Biochemist: The target is the Maltogenic Amylase C-terminal domain-containing protein from Dyadobacter: MESLSDTHSFADIFGIGDGCFVKLRPAEMERLNALVQARPILTHGEFYIRATSLNGVDFVIPETDTLAEHNVIAWSRILDGKEVLCAVNIGEQHHAVLYVTIDNALHEINSRMRCLYASEISPAELNIEVRNGKSIRLTIPPHALVIYE

The starting antibody Fv, with heavy (HC) and light (LC) chains each numbered sequentially, is: VH: DVQLQESGPSLVKPSQTLSLTCSVTGDPSIIHGLSWIRKFPGNRLEYMGYVDKSGETNYNPSLKSRISITRDTSKNQYYLDLNSVTTEDTATYYCANWDLSYWGQGTLVTVSA VL: DIVLTQSPATLSVTPGNSVSLSCRASQSIFDQLHWYQQKSHESPRLLIKFANELESGIPSRFSGSGSGTDFTLSINSVETEDFGMYFCQQNLLRPLTFGGGTKLEIK

Modelled complex:
Amino acid sequence: MESLSDTHSFADIFGIGDGCFVKLRPAEMERLNALVQARPILTHGEFYIRATSLNGVDFVIPETDTLAEHNVIAWSRILDGKEVLCAVNIGEQHHAVLYVTIDNALHEINSRMRCLYASEISPAELNIEVRNGKSIRLTIPPHALVIYE
Amino acid sequence: DVQLQESGPSLVKPSQTLSLTCSVTGDPSIIHGLSWIRKFPGNRLEYMGYVDKSGETNYNPSLKSRISITRDTSKNQYYLDLNSVTTEDTATYYCANWDLSYWGQGTLVTVSA
Amino acid sequence: DIVLTQSPATLSVTPGNSVSLSCRASQSIFDQLHWYQQKSHESPRLLIKFANELESGIPSRFSGSGSGTDFTLSINSVETEDFGMYFCQQNLLRPLTFGGGTKLEIK
Repeated sequence: MESLSDTHSFADIFGIGDGCFVKLRPAEMERLNALVQARPILTHGEFYIRATSLNGVDFVIPETDTLAEHNVIAWSRILDGKEVLCAVNIGEQHHAVLYVTIDNALHEINSRMRCLYASEISPAELNIEVRNGKSIRLTIPPHALVIYE
Repeated sequence: DVQLQESGPSLVKPSQTLSLTCSVTGDPSIIHGLSWIRKFPGNRLEYMGYVDKSGETNYNPSLKSRISITRDTSKNQYYLDLNSVTTEDTATYYCANWDLSYWGQGTLVTVSA
Repeated sequence: DIVLTQSPATLSVTPGNSVSLSCRASQSIFDQLHWYQQKSHESPRLLIKFANELESGIPSRFSGSGSGTDFTLSINSVETEDFGMYFCQQNLLRPLTFGGGTKLEIK
């Protein structure tokens, strides 16, 4: 198997867009590849681009040739009534803190999503909030991928 | 509105099991999981663990499998069992919602011979 | 476990003056820090989430700042109702942990 850090991107693994999002450390890329192989939802689930908001009020969906606020790309996959939310912070210096929309029907208010994967130390669980439907407040380290379920 | 109320014995002998109940009244839909926290004499707080809506638990490793947190959905009640207590388990015990934004009043449990 | 160290242990203040309470984490917790107040005979009350987000219903004289490892709770013009214990709590990793507390008392 080729080194994933040298020739592949999250887009190659997740089937989302062109180019490289961020370069993960080899161990974190190996963990990601193993997770993708074990979890069909990450590649075969129905794909949704997710809207983001810095203030939890003004939500925008990034266009294909521009980045969302705070250099974040967020998407989810839905399979068999379950959702995983993925986000990447392509910024190199600062944490991205923002609200990201999720499915309005699959989650209950006052429930949480649990961290399935993070390439850098990240919150283990995040509360679901009511903002433009349902959303979660992400804290994404610089140059990092997070996945919540 | 929701209310959380701890109840149980105020005195427990060493080596026994400390058993507490957290009763949820008002709008229980606000509670999606319940945590137990204790405050020792001297004001040190310790997060003990939680049980979520699905019945999954997570416990502080410091309690070394002495702890059990359970729920009865039909009664809107949550339970804490702490086995093999010593005088060092004397504390005020609180239940709180998942994100610790709302706490019960607390109940003092003294462990004494 | 992430250790939170609060200082000072006790802070004496005359009402009307301003104070700052310190919380230091043993590793970076980003903005994943919450502040609680506990007055005598009351349960803890959430004051500030995520280092600087004031909880609904909390007076604006309370504010929080910091990120990473060093955090501060500030009370501008302390009122008599503010005396009591203050705790910080990290929300980054399980088990969740609390600081040892700062007692705010009348001078």

Structural biologist: However plausible, the structures and binding effects here are predictions, not measurements.

Biochemist: What does LC Q32→Y do?

Structural biologist: Predicted affinity rises sharply, making this the incumbent, the design that later edits build on. Glutamine rests against target P123 and hydrogen-bonds to T139. Tyrosine covers both and bonds to the T139 backbone, so its broad ring probably fits this surface better. Nearby, LC F30 reaches target P141 and LC D31 engages T139, though LC L92 loses a backbone hydrogen bond with A124.

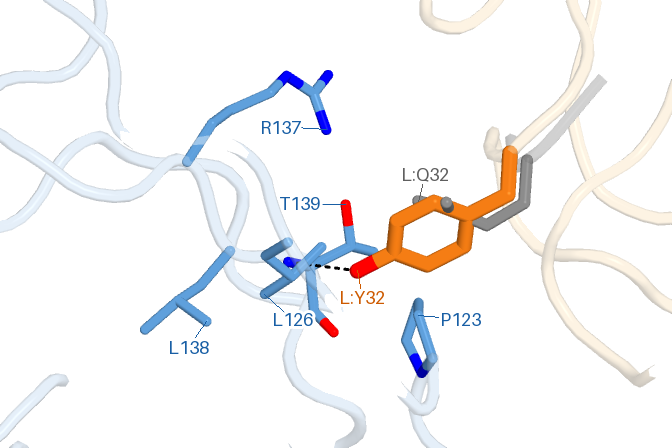
LC Q32→Y, with the old side chain gray, the new one orange, and target residues including P123 and T139 blue. Dashes in these pictures mark polar contacts in a single prediction; the discussion ignores those that don't recur across predictions.

Biochemist: And LC E53→A?

Structural biologist: It scores below the incumbent and is dropped. Glutamate forms salt bridges with target R131 and R137 and a hydrogen bond with Y99. Alanine keeps no lasting contact, suggesting that this basic patch rewards an acidic partner.

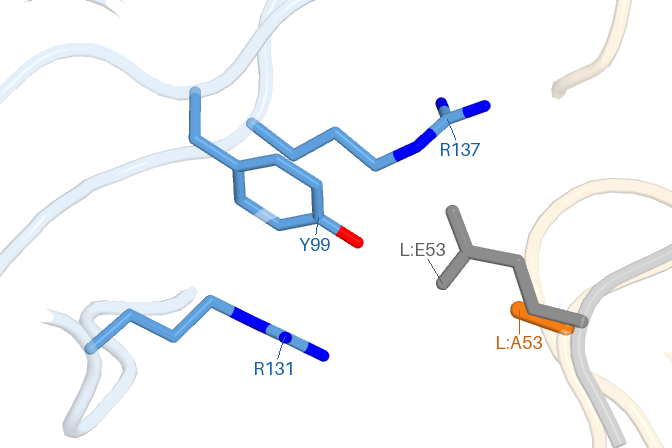
LC E53→A beside target Y99, R131 and R137.

Biochemist: What about LC F30→S with LC Y32→A?

Structural biologist: Predicted binding is greatly reduced. In the incumbent, LC F30 lies against target H95, T139 and P141, while LC Y32 covers P123 and T139. The variant cannot be placed reliably on the target. Losing both rings probably removes too much packing, but their effects cannot be separated here.

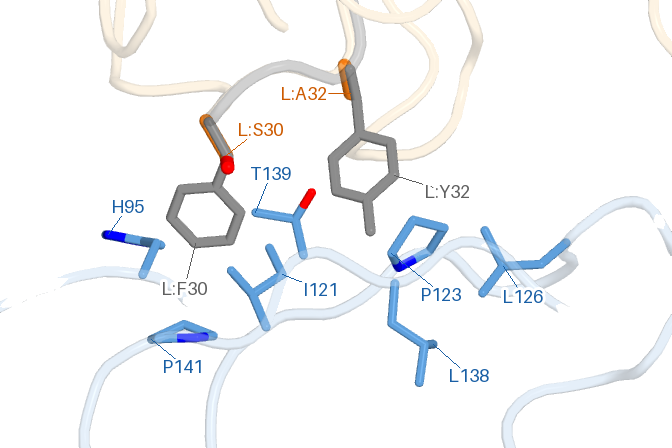
LC F30→S and LC Y32→A, overlaid on the incumbent's pose near target H95, P123, T139 and P141.

Biochemist: How does LC L92→Y fare?

Structural biologist: It scores far below the incumbent. Leucine nestles against target I121, S122 and P123. Tyrosine may be too bulky there, although the variant's modelled position is too uncertain to confirm that.

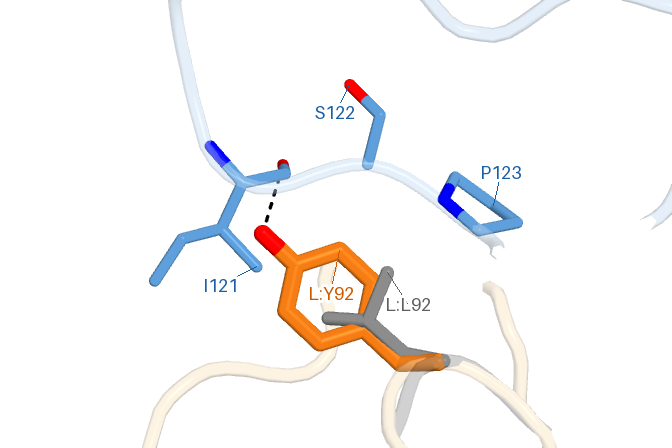
LC L92→Y beside target I121, S122 and P123.

Biochemist: What happens with HC K53→S?

Structural biologist: Predicted affinity falls steeply, so lysine stays. It forms a salt bridge with target E108, which short, neutral serine cannot reproduce. That is the likely cost, though no dependable structure emerges for the variant.

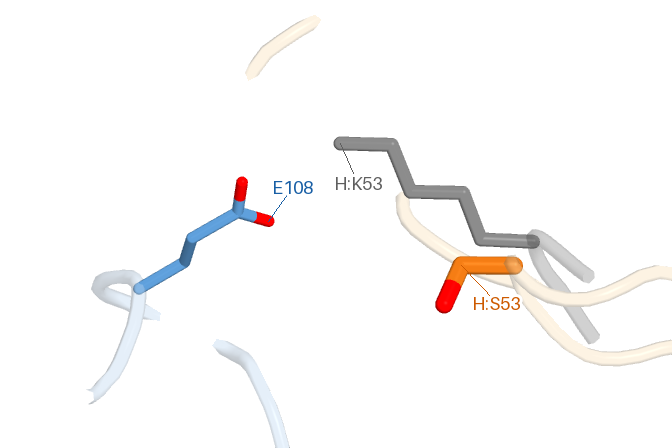
HC K53→S, overlaid on the incumbent's pose near target E108.

Biochemist: And LC Y32→T?

Structural biologist: It is predicted to impair binding severely, and its contacts are uncertain. Threonine has a hydroxyl but presumably cannot span target P123 and T139 as tyrosine does. With glutamine also inferior, the ring's size and reach seem more important than polarity alone.

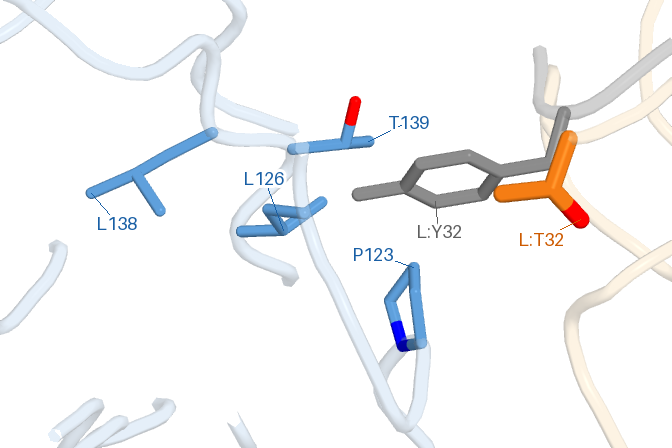
LC Y32→T beside target P123, L126, L138 and T139.

Biochemist: What comes of HC H32→Y together with LC N91→T?

Structural biologist: Predicted binding is improved, and both edits enter the incumbent. Histidine contacts the target loop from E108 to S111, hydrogen-bonding to E108 and the I109 backbone. Tyrosine instead lies along N110, S111 and R112, hydrogen-bonding to R112. HC I30 and HC W98 gain hydrogen bonds to target N110, while HC D99 lets go of N127. LC position 91 only grazes target P123 with either residue. The contacts point toward the tyrosine, but neither edit is tested alone.

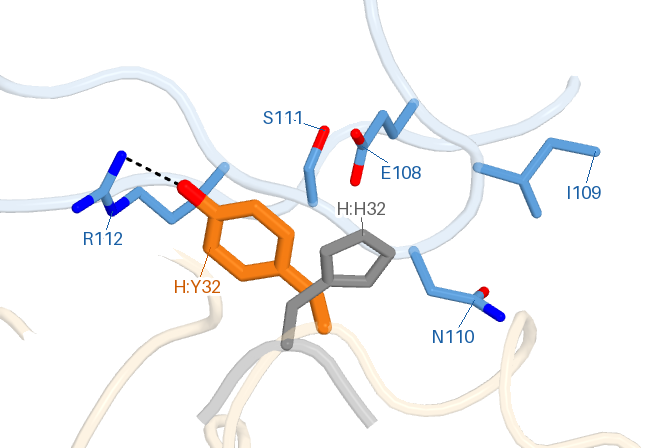
HC H32→Y beside target residues E108 through R112.

Biochemist: How about HC E56→Q with LC F50→E?

Structural biologist: The pair scores far below the incumbent. Neutral glutamine gives up the salt bridge to target R114. The new LC glutamate lies against target R137, as phenylalanine does, without forming a salt bridge. Opposite charges evidently need suitable geometry to pair. Either edit, or both, could account for the drop.

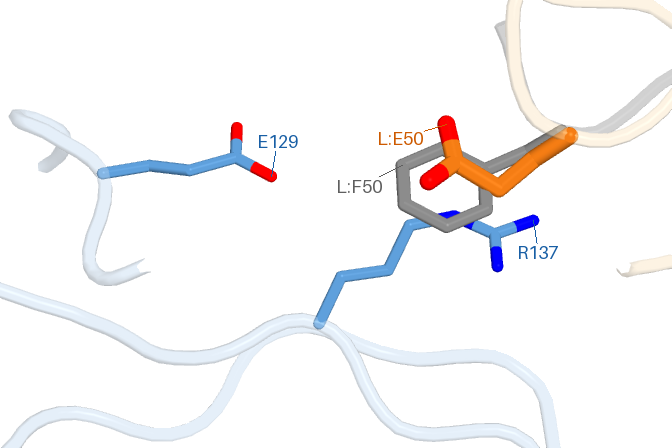
LC F50→E beside target E129 and R137.

Biochemist: What does HC G33→R do?

Structural biologist: Predicted affinity falls, so glycine stays. It has no persistent target contact, whereas arginine forms a salt bridge with target E125 but also approaches the positive R112. HC Y50 and LC R94 lose some packing, and LC K49 ends up near target R131. Repulsion and disturbed packing plausibly outweigh the new bridge.

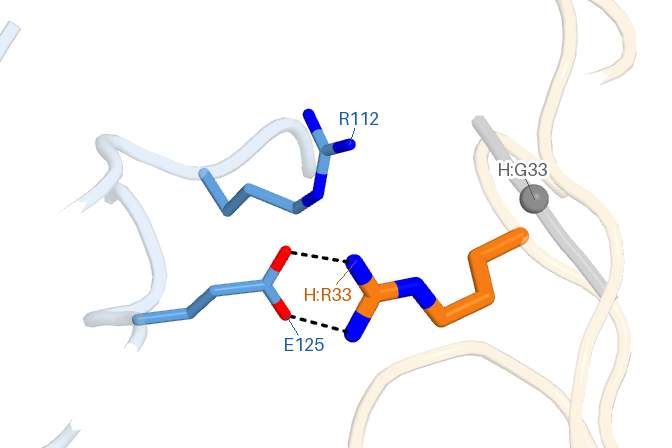
HC G33→R beside target R112 and E125.

Biochemist: And LC F30→Y?

Structural biologist: This is predicted to improve binding and becomes the incumbent. Tyrosine keeps phenylalanine's contacts with target H95, I121 and P141, adds T139, and hydrogen-bonds to the I121 backbone. The hydroxyl seems to anchor a ring that already fits. Elsewhere, HC E56 gains a salt bridge to target R112, and HC D99 regains its hydrogen bond to N127.

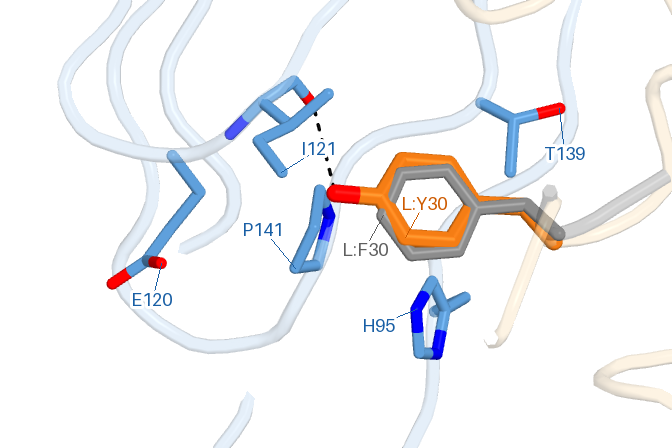
LC F30→Y beside target H95, I121, T139 and P141.

Biochemist: What about LC D31→K plus LC R94→F?

Structural biologist: Predicted binding is greatly reduced. In the incumbent, LC D31 pairs with target R137 and hydrogen-bonds to T139, while LC R94 pairs with target E125 and touches A124. The edits remove both complementary charges, and lysine might repel R137. With no trustworthy placement and two simultaneous edits, the blame cannot be divided.

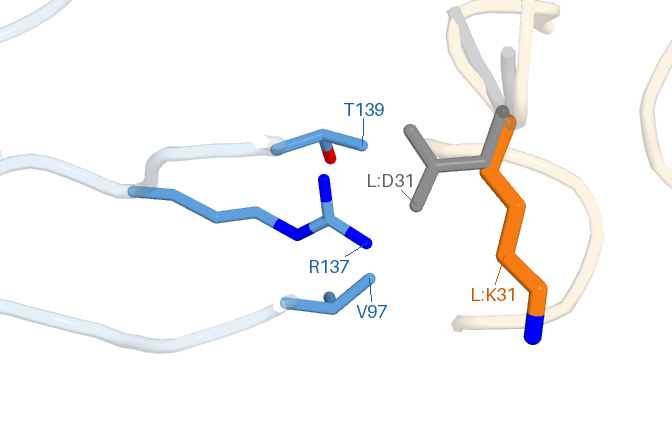
LC D31→K, overlaid on the incumbent's pose near target V97, R137 and T139.

Biochemist: How does HC I30→H compare?

Structural biologist: Predicted binding is essentially unchanged, and the incumbent stands. Isoleucine hydrogen-bonds to target N110 through its own backbone, while histidine only brushes that residue. The bond apparently contributes little.

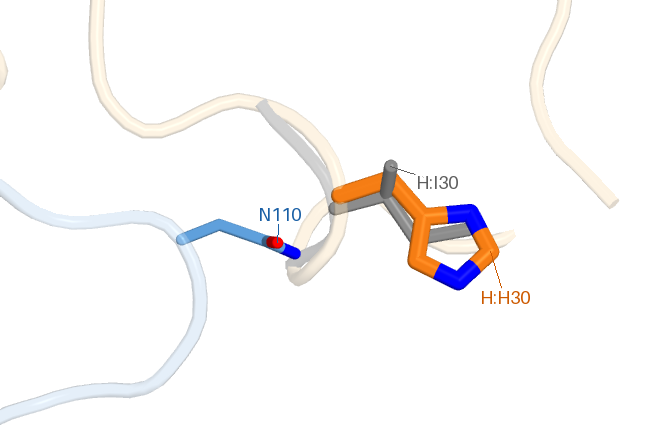
HC I30→H beside target N110.

Biochemist: And LC Y30→W?

Structural biologist: It scores below the incumbent. Tryptophan still covers target H95, I121, T139 and P141, but trades the hydrogen bond to the I121 backbone for one to H95. Tyrosine's advantage over both other aromatics suggests that the backbone bond matters more than extra ring area.

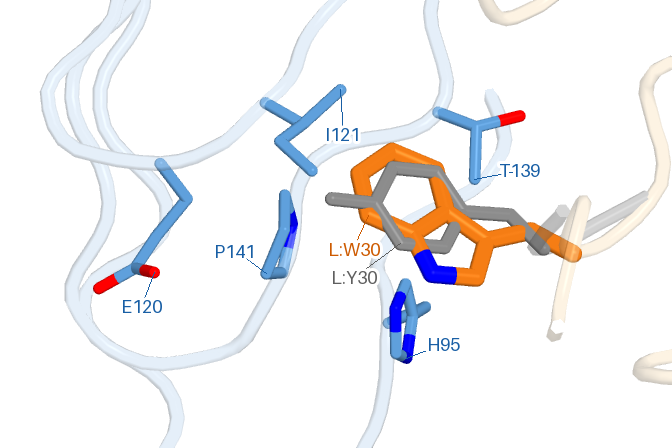
LC Y30→W beside target H95, I121, T139 and P141.

Biochemist: What happens with HC I30→F?

Structural biologist: It scores about level with the incumbent, so isoleucine remains. Both residues make the same backbone hydrogen bond to target N110, consistent with the side chain playing little part.

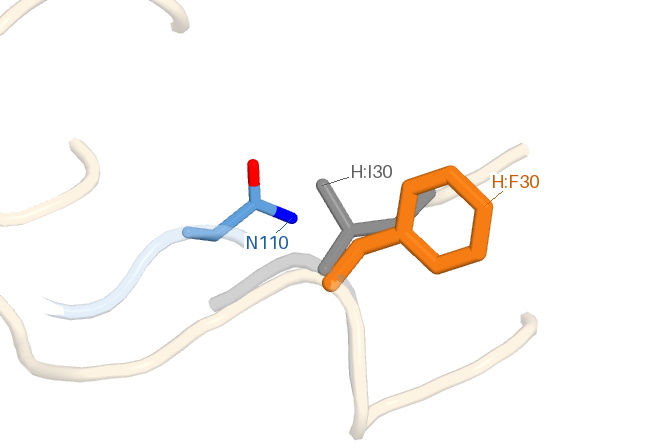
HC I30→F beside target N110.

Biochemist: What about HC D52→S with LC Y30→S?

Structural biologist: Predicted affinity falls sharply. Serines can replace neither the HC D52 salt bridge to target R112 nor the LC Y30 ring against H95, I121, T139 and P141. Both losses may matter, but the variant's arrangement on the target is unresolved.

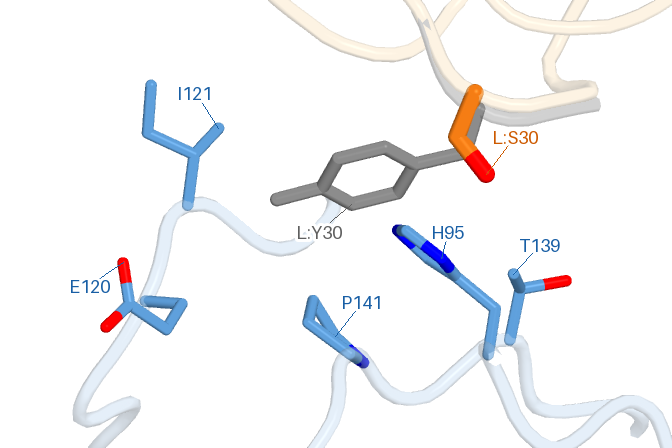
LC Y30→S, overlaid on the incumbent's pose near target H95, I121, T139 and P141.

Biochemist: Which design comes out best overall?

Structural biologist: The one carrying HC H32→Y, LC F30→Y, LC Q32→Y and LC N91→T. It scores far above the start, with a confidently modelled interface: VH: DVQLQESGPSLVKPSQTLSLTCSVTGDPSIIYGLSWIRKFPGNRLEYMGYVDKSGETNYNPSLKSRISITRDTSKNQYYLDLNSVTTEDTATYYCANWDLSYWGQGTLVTVSA VL: DIVLTQSPATLSVTPGNSVSLSCRASQSIYDYLHWYQQKSHESPRLLIKFANELESGIPSRFSGSGSGTDFTLSINSVETEDFGMYFCQQTLLRPLTFGGGTKLEIK

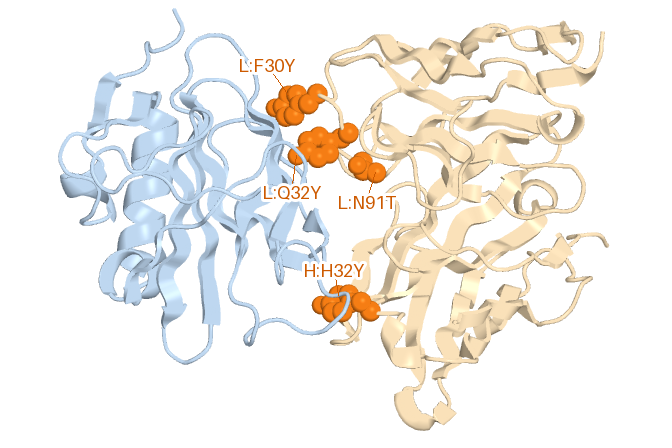
The final complex, with the target pale blue, the binder pale orange, and side chains that differ from the start as orange spheres.

Biochemist: So what does this target want from a binder?

Structural biologist: The predictions favor tyrosines at LC positions 30 and 32, whose rings cover the target surface around H95, P123, T139 and P141 while they hydrogen-bond to its backbone. They favor leucine over tyrosine at LC 92, and HC Y32 along target N110 to R112, at least alongside LC T91.

They also favor complementary charges, most clearly HC K53 facing target E108 and LC E53 facing R137. Paired edits give less direct support for HC D52 and HC E56 at target R112 and R114, LC D31 and LC F50 at R137, and LC R94 at E125. HC position 30 tolerates both replacements tried. Avoid shrinking the light-chain tyrosines, enlarging LC 30 to tryptophan, stripping out salt bridges, or adding a charge where it also meets a like one.